# Reading an Interface: A Nanobody Against a Bacterial Ubiquitin-Like Domain

The target is a ubiquitin-like domain-containing protein from bacteria, and the feature to notice first is an arginine on one of its helices. It carries a positive charge on a surface otherwise rich in proline, glutamine and asparagine, so it offers a binder both a charge to pair with and a long side chain to cover. Domains of this family share ubiquitin's compact fold.

The binder is a nanobody, a single antibody domain that makes contact through three variable loops (CDR1, CDR2 and CDR3) and, here, through part of its framework. Structures and outcomes alike were computed, not measured: each effect came from comparing how a structure prediction model rated the interfaces. Whether any of these designs binds in reality is unknown.

Target sequence: MENDNGKEKADKDDNKIELEFVTTGGDLTDTFPENQPLHALKRQVMQRLGLDPSQADQFTVLRDGVELDESKKLSELGLTAGTVLFIERREVVKV

Starting binder sequence: EVQLVESGGGLVQAGGSLRLSCVASGITISSNWMAWYRQPPGNERDWVATIYKSLTEYADSVKGRFTVSRDNAKNTLYLQMNSLEPEDTATYYCWDPDNHIWGQGTLVTVSS

Folding the sequences together gives this model.
Amino acid sequence: MENDNGKEKADKDDNKIELEFVTTGGDLTDTFPENQPLHALKRQVMQRLGLDPSQADQFTVLRDGVELDESKKLSELGLTAGTVLFIERREVVKV
Amino acid sequence: EVQLVESGGGLVQAGGSLRLSCVASGITISSNWMAWYRQPPGNERDWVATIYKSLTEYADSVKGRFTVSRDNAKNTLYLQMNSLEPEDTATYYCWDPDNHIWGQGTLVTVSS
């Protein structure tokens, strides 16, 4: 039987991770359930910061300048609490 | 005080359907991101679906079988589950990311 009161109280909820997202629309630091794919979280963060989530496929998520695999759950990306992630529009060069 | 209460779970045979409900109080769900997660026995809680206004997104394992929706007048989130499979057996939770609140969960058991 769980002793959690349905509130964030203790390490029992440590299947969440604290992350900072940096975008042109602003920055967001929060805790997120880690068993969700990064692409789902990207859309949520974009909307919360005033970007259009329907355009999410035109944006990439970077850690230390390296693009992350958005099909992976956050728990599968080797992130640590307080990791800073960037959401940036990928520039398209005319073909 | 924000509360989320799930219901509609039960025992169903493979191939069957169930509709889960999540009634919210203390918040108005119409403008918020809302999500369904599920926790299979002995496993961690996994993402199932997200809804924001008309935008929906689904886990690959449920896409085409599950539909998330809401009734703003009843302040209620729904998960319609069709073509259920034994691997869908789990406790299902609704999630409010703005308030960091889970419901108590509703158990779905799918027998083969």
């Amino acid at each position: 039987m769980e002793n959690d009161n349905g509130k964030e109280k203790a390490d029992k909820d440590d299947n969440k991770i604290e992350l900072e997202f940096v975008t042109t629309g602003g920055d967001l630091t929060d805790t997120f359930p880690e068993n969700q794919p990064l692409h789902a979280l990207k859309r949520q963060v974009m909307q919360r910061l005033g970007l259009d989530p329907s355009q999410a496929d035109q944006f990439t998520v970077l850690r230390d300048g390296v693009e992350l695999d958005e099909s992976k759950k956050l728990s599968e990306l080797g992130l640590t609490a307080g990791t800073v992630l960037f959401i940036e529009r990928r520039e398209v060069v005319k073909v | 005080e924000v509360q989320l209460v799930e219901s509609g779970g039960g025992l169903v045979q493979a191939g069957g359907s169930l509709r889960l409900s999540c009634v919210a109080s203390g918040i108005t769900i119409s403008s918020n991101w809302m999500a369904w997660y599920r926790q299979p026995p002995g496993n961690e809680r996994d993402w199932v679906a997200t809804i924001y206004k008309s935008l929906t997104e689904y886990a690959d394992s449920v896409k085409g079988r599950f539909t998330v929706s809401r009734d703003n007048a009843k302040n209620t989130l729904y998960l319609q589950m069709n073509s259920l499979e034994p691997e869908d057996t789990a406790t299902y939770y609704c999630w409010d990311p703005d308030n960091h609140i889970w419901g108590q969960g509703t158990l779905v058991t799918v027998s083969s």

Residues are numbered sequentially along each chain. The arginine is the target's Arg43. In the starting model, the binder's Trp33 (CDR1) lay against target residues Arg43, Gln44 and Gln47 and hydrogen-bonded to Gln47. Binder Glu57 (CDR2) formed a salt bridge with Arg43 and a hydrogen bond to target His39. Binder Tyr52 (CDR2) touched and hydrogen-bonded to Gln47.

Elsewhere, the binder's Tyr37, Trp95 and Trp102 gathered around target Pro33, binder His100 hydrogen-bonded to target Asp30, and framework residue Asp46 paired with target Lys73. This starting design was the first baseline. Each step changed one or two binder residues, and a change was kept only if the prediction improved.

## 1. p.Pro97Phe

Computationally, the binder carrying p.Pro97Phe bound far less favorably than the baseline, which stayed as it was. Pro97 sits in CDR3, where it rested against target Gln44. The phenylalanine kept that contact and added Pro33 and Gln36, while the binder's His100 gained a hydrogen bond to the backbone of target Thr31. On paper the replacement reached more of the target, so the contacts do not explain the predicted loss. A longer contact list is not automatically a better interface.

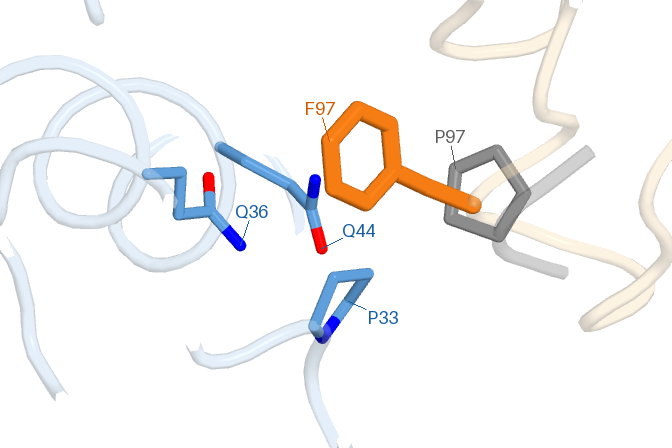
Close-up of p.Pro97Phe, with the old side chain in gray, the new one in orange and target residues Pro33, Gln36 and Gln44 in blue. Only one of the repeated predictions is pictured each time, with dashes for its possible hydrogen bonds; only those that persist from model to model count as bonds in the text.

## 2. p.Tyr52Trp with p.Pro97Lys

This step joined p.Tyr52Trp in CDR2 to p.Pro97Lys in CDR3. The modelled effect of the pair on target engagement was a large reduction relative to the baseline, which was retained. Before the change, Tyr52 touched and hydrogen-bonded to target Gln47, and Pro97 lay against target Gln44. Afterwards the model could not place the binder with confidence, so no new contacts can be read. One possible reason is that Lys97 brought a positive charge to a surface that already holds Arg43 and Arg48, but the pair does not show which replacement mattered.

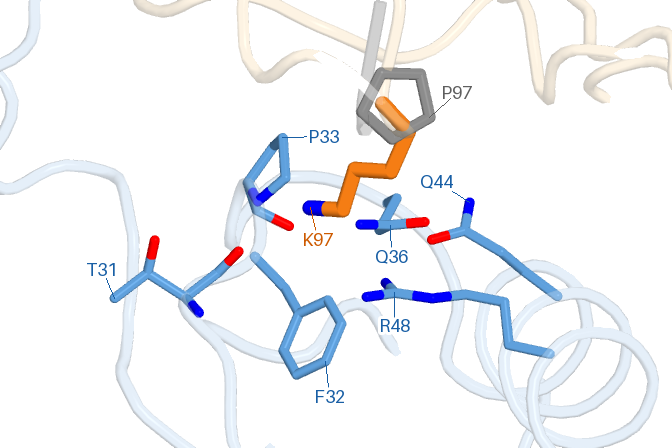
Close-up of p.Pro97Lys, laid onto the earlier design's pose, with target residues Thr31, Phe32, Pro33, Gln36, Gln44 and Arg48.

## 3. p.Trp95Val

The variant p.Trp95Val was predicted to behave as a severely compromised binder, and the baseline did not change. Trp95, in CDR3, spread its large aromatic side chain over target Lys16 and Pro33. With valine there, the model lost its confident placement of the binder. Valine is also hydrophobic but much smaller, so a likely reason is that it could not cover the same surface.

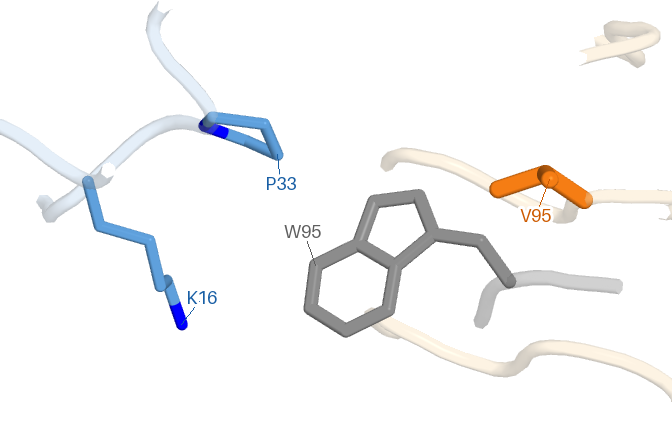
Close-up of p.Trp95Val, with target residues Lys16 and Pro33.

## 4. p.Tyr52Phe with p.Glu57Lys

Think of p.Tyr52Phe and p.Glu57Lys, both in CDR2, as a large predicted downgrade to binding when made together; neither was carried forward. Phenylalanine keeps tyrosine's ring but lacks the hydroxyl, and so cannot make a side-chain hydrogen bond to target Gln47. Lysine reverses the charge of Glu57, which had been paired with target Arg43. No dependable arrangement emerged from the model. Repulsion between Lys57 and Arg43 is a plausible cause, though the step does not separate the two replacements.

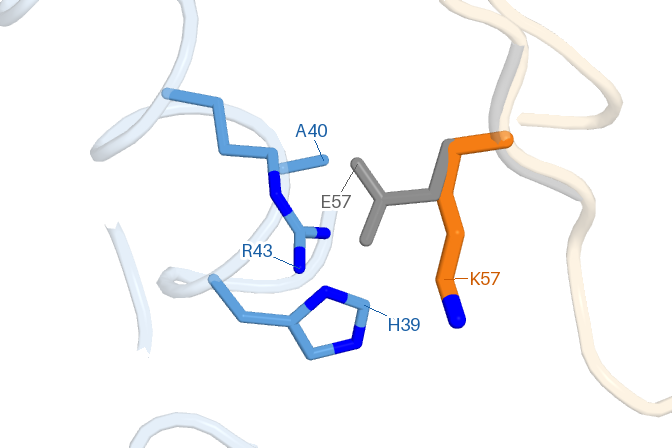
Close-up of p.Glu57Lys, laid onto the earlier design's pose, with target residues His39, Ala40 and Arg43.

## 5. p.Tyr52Thr

Predicted affinity after p.Tyr52Thr stood far below that of the baseline, so Tyr52 remained. Here position 52 was changed alone. Tyr52 had both touched target Gln47 and hydrogen-bonded to it. Threonine can still form hydrogen bonds, but it is much smaller, and the model no longer gave a trustworthy interface. The loss of bulk beside Gln47 probably contributed.

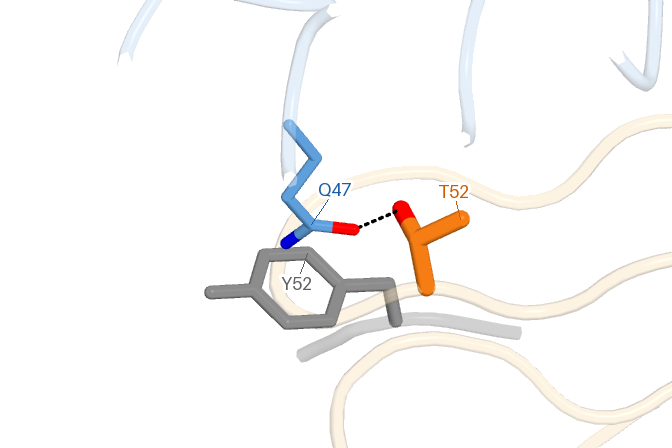
Close-up of p.Tyr52Thr, with target residue Gln47.

## 6. p.Glu57Tyr

Computationally, the binder carrying p.Glu57Tyr bound far less favorably than the baseline, and Glu57 stayed in place. In CDR2, Glu57 had formed a salt bridge with target Arg43, hydrogen-bonded to target His39 and lain against target Ala40. Tyrosine offers a ring and a hydroxyl but no negative charge. The variant's placement was too uncertain to interpret, and the missing partner for Arg43 is the simplest inference.

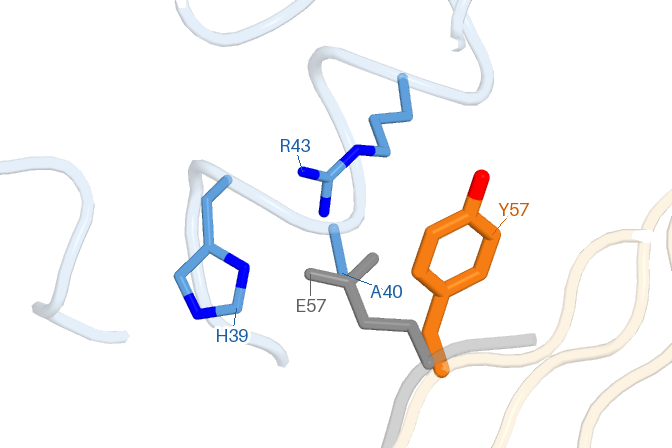
Close-up of p.Glu57Tyr, laid onto the earlier design's pose, with target residues His39, Ala40 and Arg43.

## 7. p.Tyr52Lys

The modelled effect of p.Tyr52Lys on target engagement was a large reduction relative to the baseline, which again stood. Tyr52's contact and hydrogen bond with target Gln47 gave way to a pose the model did not trust. Lysine is long enough to reach outward, but it exchanges an aromatic ring for a positive charge. With Arg43 and Arg48 on the same target helix, that charge was probably unwelcome.

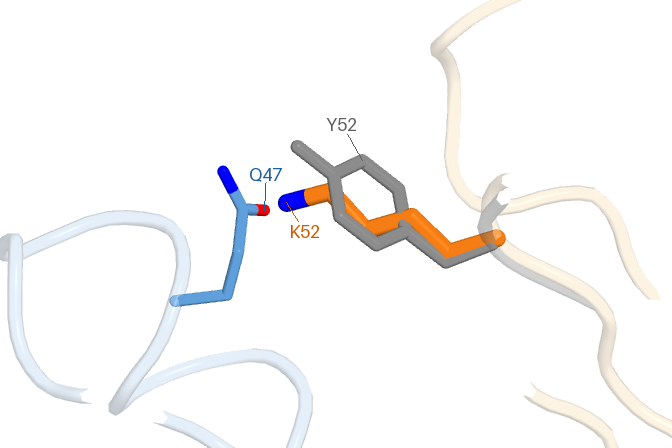
Close-up of p.Tyr52Lys, laid onto the earlier design's pose, with target residue Gln47.

## 8. p.Tyr52Phe with p.Pro97Ile

This step paired p.Tyr52Phe in CDR2 with p.Pro97Ile in CDR3. The variant was predicted to behave as a severely compromised binder, and neither replacement was kept. Tyr52 had contacted target Gln47, and Pro97 had contacted target Gln44. Both newcomers are hydrophobic, yet the model reached no firm answer about how the binder would sit. The old contacts alone do not explain so large a loss, and the two effects cannot be separated.

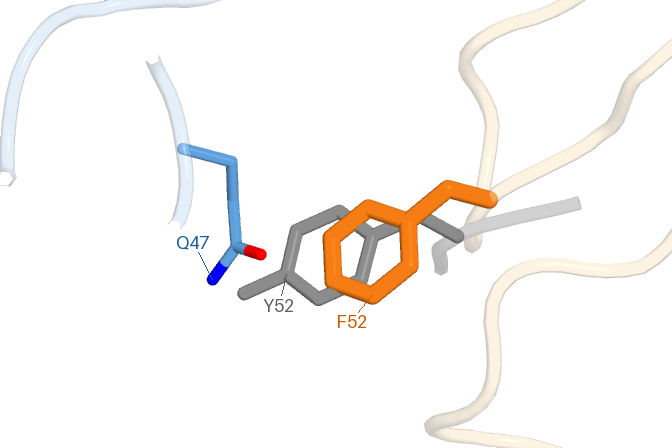
Close-up of p.Tyr52Phe, with target residue Gln47.

## 9. p.Tyr52Gln

Think of p.Tyr52Gln as a large predicted downgrade to binding; the baseline kept its tyrosine. Glutamine could in principle hydrogen-bond to target Gln47, as Tyr52 had done, but it has no ring and much less hydrophobic surface. The modelled complex was again unreliable. The ability to hydrogen-bond was apparently not enough at this position, perhaps because hydrophobic cover was lost.

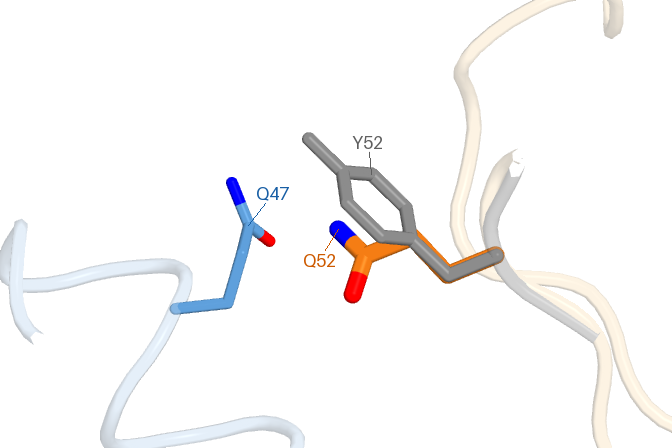
Close-up of p.Tyr52Gln, laid onto the earlier design's pose, with target residue Gln47.

## 10. p.His100Gly

Predicted affinity after p.His100Gly stood far below that of the baseline, so His100 was retained. This CDR3 residue hydrogen-bonded to target Asp30 and rested against target Thr31. Glycine has no side chain to do either, and the prediction lost its confident pose. Losing the polar link to the acidic Asp30 is the likeliest reason.

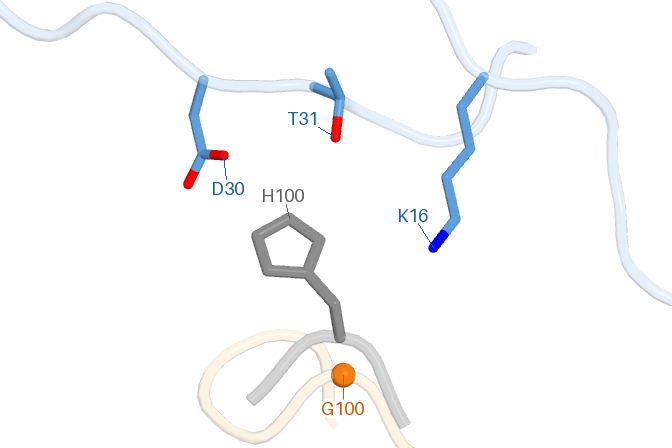
Close-up of p.His100Gly, with target residues Lys16, Asp30 and Thr31.

## 11. p.Trp95Gln

Computationally, the binder carrying p.Trp95Gln bound far less favorably than the baseline, which was left unchanged. Trp95 had covered target Lys16 and Pro33 from CDR3. Glutamine is smaller and polar, and no convincing placement was found for it. Proline offers mainly hydrophobic surface, so a polar side chain was probably a poor substitute for the large aromatic one.

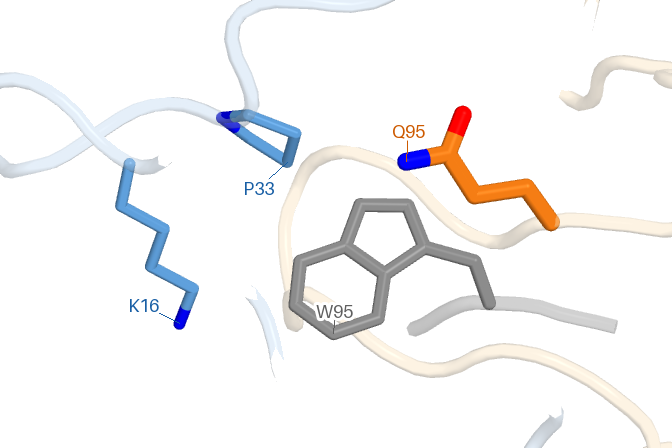
Close-up of p.Trp95Gln, with target residues Lys16 and Pro33.

## 12. p.Glu57Asp

The modelled effect of p.Glu57Asp on target engagement was a plain improvement relative to the baseline. The replacement was carried forward, making this design the new baseline. Aspartate is one carbon shorter than glutamate but has the same charge. It kept the salt bridge with target Arg43 and the hydrogen bond to target His39, while giving up the closer contact with Ala40 and Arg43.

Elsewhere, binder Asp98 in CDR3 gained a salt bridge with target Arg48, and binder Glu44 no longer lay close to the like-charged target Glu34. These charge changes may account for the gain, though the model does not isolate them.

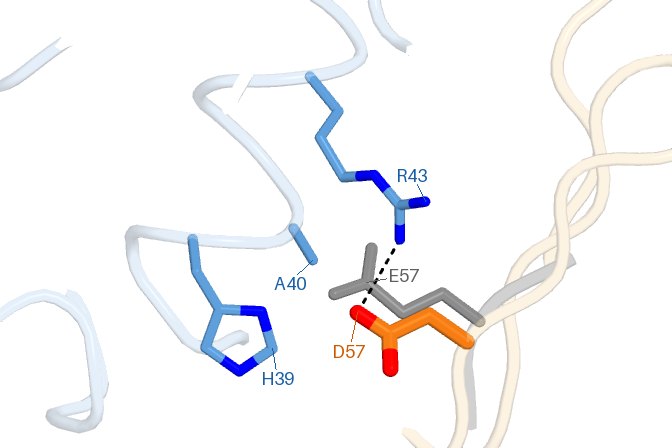
Close-up of p.Glu57Asp, with target residues His39, Ala40 and Arg43.

## 13. p.Asp57His

The variant p.Asp57His was predicted to behave as a severely compromised binder, and Asp57 stayed in the baseline. Asp57 had held target Arg43 by a salt bridge and target His39 by a hydrogen bond. Histidine can hydrogen-bond but brings no negative charge, and the model became unsure of the whole arrangement. Arg43 was probably left without its charged partner.

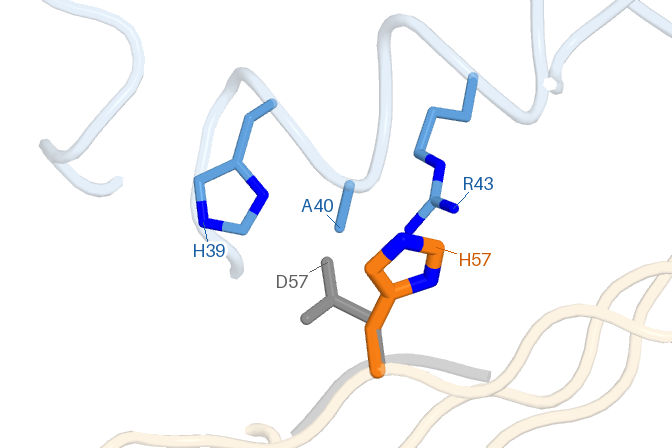
Close-up of p.Asp57His, laid onto the earlier design's pose, with target residues His39, Ala40 and Arg43.

## 14. p.Thr56Ser with p.Asp98Tyr

Think of p.Thr56Ser in CDR2 and p.Asp98Tyr in CDR3 as a large predicted downgrade to binding when combined; both were dropped. Thr56 had only grazed target Arg43, whereas Asp98 had formed a salt bridge with target Arg48. The model offered no reliable pose for the double variant. Loss of Asp98's negative charge is the more obvious suspect, but the pair leaves that unproven.

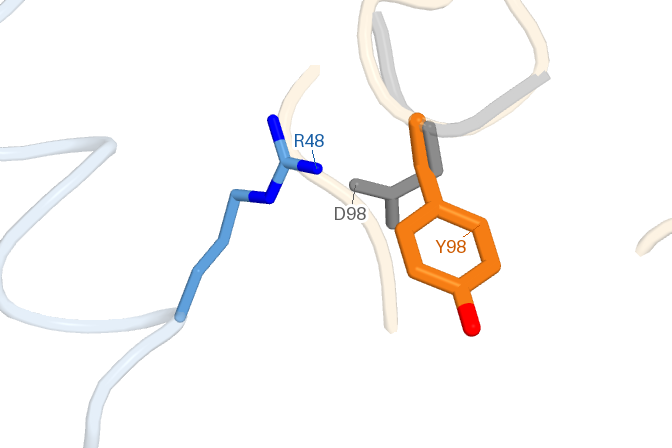
Close-up of p.Asp98Tyr, laid onto the earlier design's pose, with target residue Arg48.

## 15. p.Trp33Asp with p.Trp95Tyr

This step combined p.Trp33Asp in CDR1 with p.Trp95Tyr in CDR3. Predicted affinity stood below that of the baseline, a plain loss rather than a large one, and both tryptophans stayed. In the baseline, Trp33 had covered target Arg43, Gln44, Gln47 and Pro53. Asp33 retained only the hydrogen bond to Gln47.

Tyr95 still met target Pro33 but no longer reached Lys16. Binder Tyr52 partly compensated with new contacts to Arg43 and Gln44. The net loss of aromatic surface may explain the result, without showing which replacement cost more.

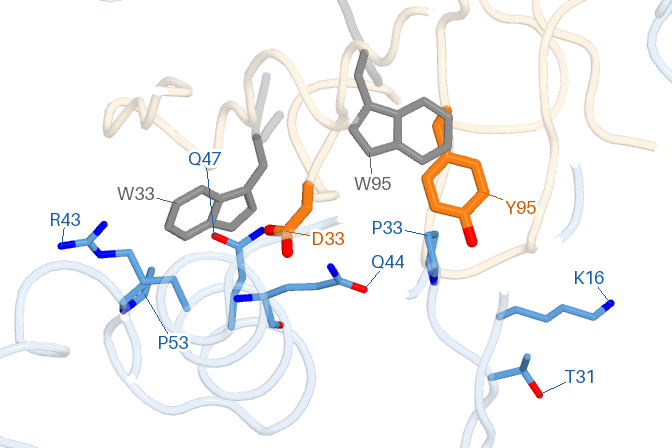
Close-up of p.Trp33Asp and p.Trp95Tyr, with target residues Lys16, Thr31, Pro33, Arg43, Gln44, Gln47 and Pro53.

## 16. p.Tyr52His with p.His100Ser

Computationally, the binder carrying p.Tyr52His in CDR2 and p.His100Ser in CDR3 bound far less favorably than the baseline, which kept both original residues. Tyr52 had engaged target Gln47, and His100 had hydrogen-bonded to target Asp30. Histidine and serine can both form hydrogen bonds, but each is smaller than the residue it replaced. The model could not settle the complex, and reduced reach at two places is a reasonable, unseparated explanation.

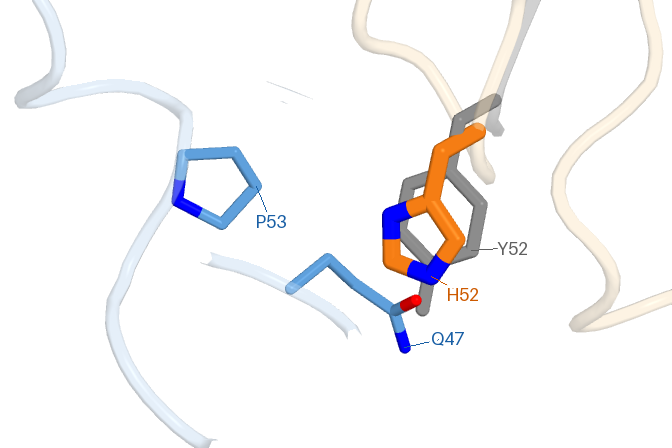
Close-up of p.Tyr52His, with target residues Gln47 and Pro53.

## 17. p.Trp33Tyr with p.Tyr52Trp

This step placed p.Trp33Tyr in CDR1 beside p.Tyr52Trp in CDR2, in effect swapping two aromatic residues. The modelled effect on target engagement was a plain reduction relative to the baseline, which was not altered. Tyr33 still lay against target Arg43, Gln44 and Gln47 but lost Pro53, which Trp52 picked up alongside Gln47. The side-chain hydrogen bonds that both positions had made to Gln47 disappeared. Much of the surface remained covered, so the contacts do not settle why the prediction fell.

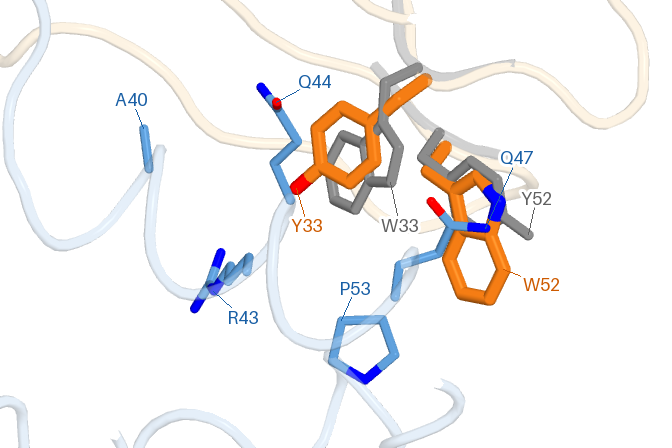
Close-up of p.Trp33Tyr and p.Tyr52Trp, with target residues Ala40, Arg43, Gln44, Gln47 and Pro53.

## 18. p.Trp95Ala

The variant p.Trp95Ala was predicted to behave as a severely compromised binder, and Trp95 remained in the baseline. Alanine removes nearly all of the side chain that had covered target Lys16 and Pro33 from CDR3. The modelled pose again lost its certainty. The likely reason is simply missing hydrophobic bulk.

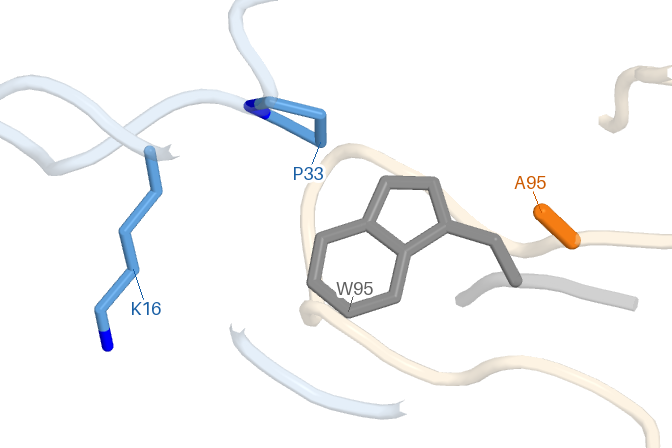
Close-up of p.Trp95Ala, with target residues Lys16 and Pro33.

## 19. p.Trp33Ser with p.Tyr52Leu

Think of p.Trp33Ser in CDR1 and p.Tyr52Leu in CDR2 as a large predicted upgrade to binding when made together; both were carried forward. Trp33 had covered target Arg43, Gln44, Gln47 and Pro53, while Ser33 made only marginal contact with Gln47. Leu52 took over all four of those residues. Binder Thr50 gained contact with Gln44, and the backbone of binder Lys53 hydrogen-bonded to Gln47.

There were costs: binder Asp57 lost its hydrogen bond to target His39, and binder Pro97 lost its contact with Gln44. Perhaps the small serine left room for leucine to provide hydrophobic cover, but the pair was never split, so neither replacement can take the credit.

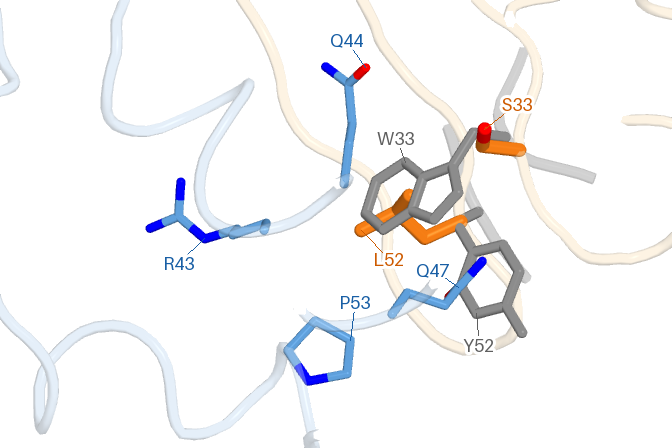
Close-up of p.Trp33Ser and p.Tyr52Leu, with target residues Arg43, Gln44, Gln47 and Pro53.

## The best design

The best design overall was the one from step 19, which carried p.Trp33Ser, p.Tyr52Leu and p.Glu57Asp relative to the start. It was predicted to bind far better than the starting design, with a confidently modelled interface.

Final binder sequence: EVQLVESGGGLVQAGGSLRLSCVASGITISSNSMAWYRQPPGNERDWVATILKSLTDYADSVKGRFTVSRDNAKNTLYLQMNSLEPEDTATYYCWDPDNHIWGQGTLVTVSS

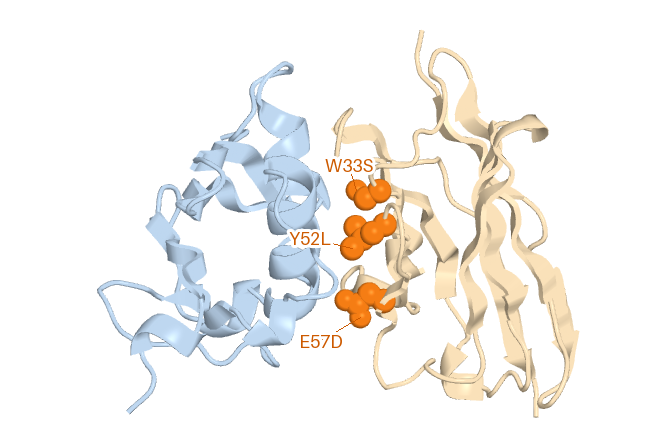
The whole final complex, with the target in pale blue, the binder in pale orange and the side chains that differ from the start shown as orange spheres.

## What this target wants from a binder

The predictions favor a negative charge at binder position 57, facing target Arg43. Aspartate was preferred to glutamate, while tyrosine and histidine, each tried alone, were predicted to be far worse. Lysine also failed, though only alongside another change.

At position 95 they favor tryptophan, whose broad aromatic side chain covers target Lys16 and Pro33. Valine, glutamine and alanine all brought large predicted losses. Tyrosine was tested only with a second replacement, so its own effect is unknown.

Positions 33 and 52 are best considered together. The favored pair was a small serine at 33 and a hydrophobic leucine at 52, the latter covering target Arg43, Gln44, Gln47 and Pro53. With Trp33 in place, threonine, lysine and glutamine at 52 were each predicted to be far worse than tyrosine. Neither leucine at 52 nor serine at 33 was tested alone.

At position 100, histidine is favored for its hydrogen bond to target Asp30. Glycine was far worse alone, and serine failed only as part of a pair. Position 97 is best left as proline: phenylalanine was far worse despite added contacts, and lysine and isoleucine failed in combinations. Yet proline's own contact with Gln44 was absent from the best design, so its value may not lie in touching the target.

The framework also contributes, with Tyr37 and Trp102 at target Pro33, Asp46 paired with Lys73, and Trp47 against Gln36, Pro37 and Ala40. None of these residues was varied, so their importance is inferred from contacts alone.

What the predictions advise against is removing the negative charge opposite Arg43, shrinking the side chain over Pro33, or judging a replacement by its number of contacts.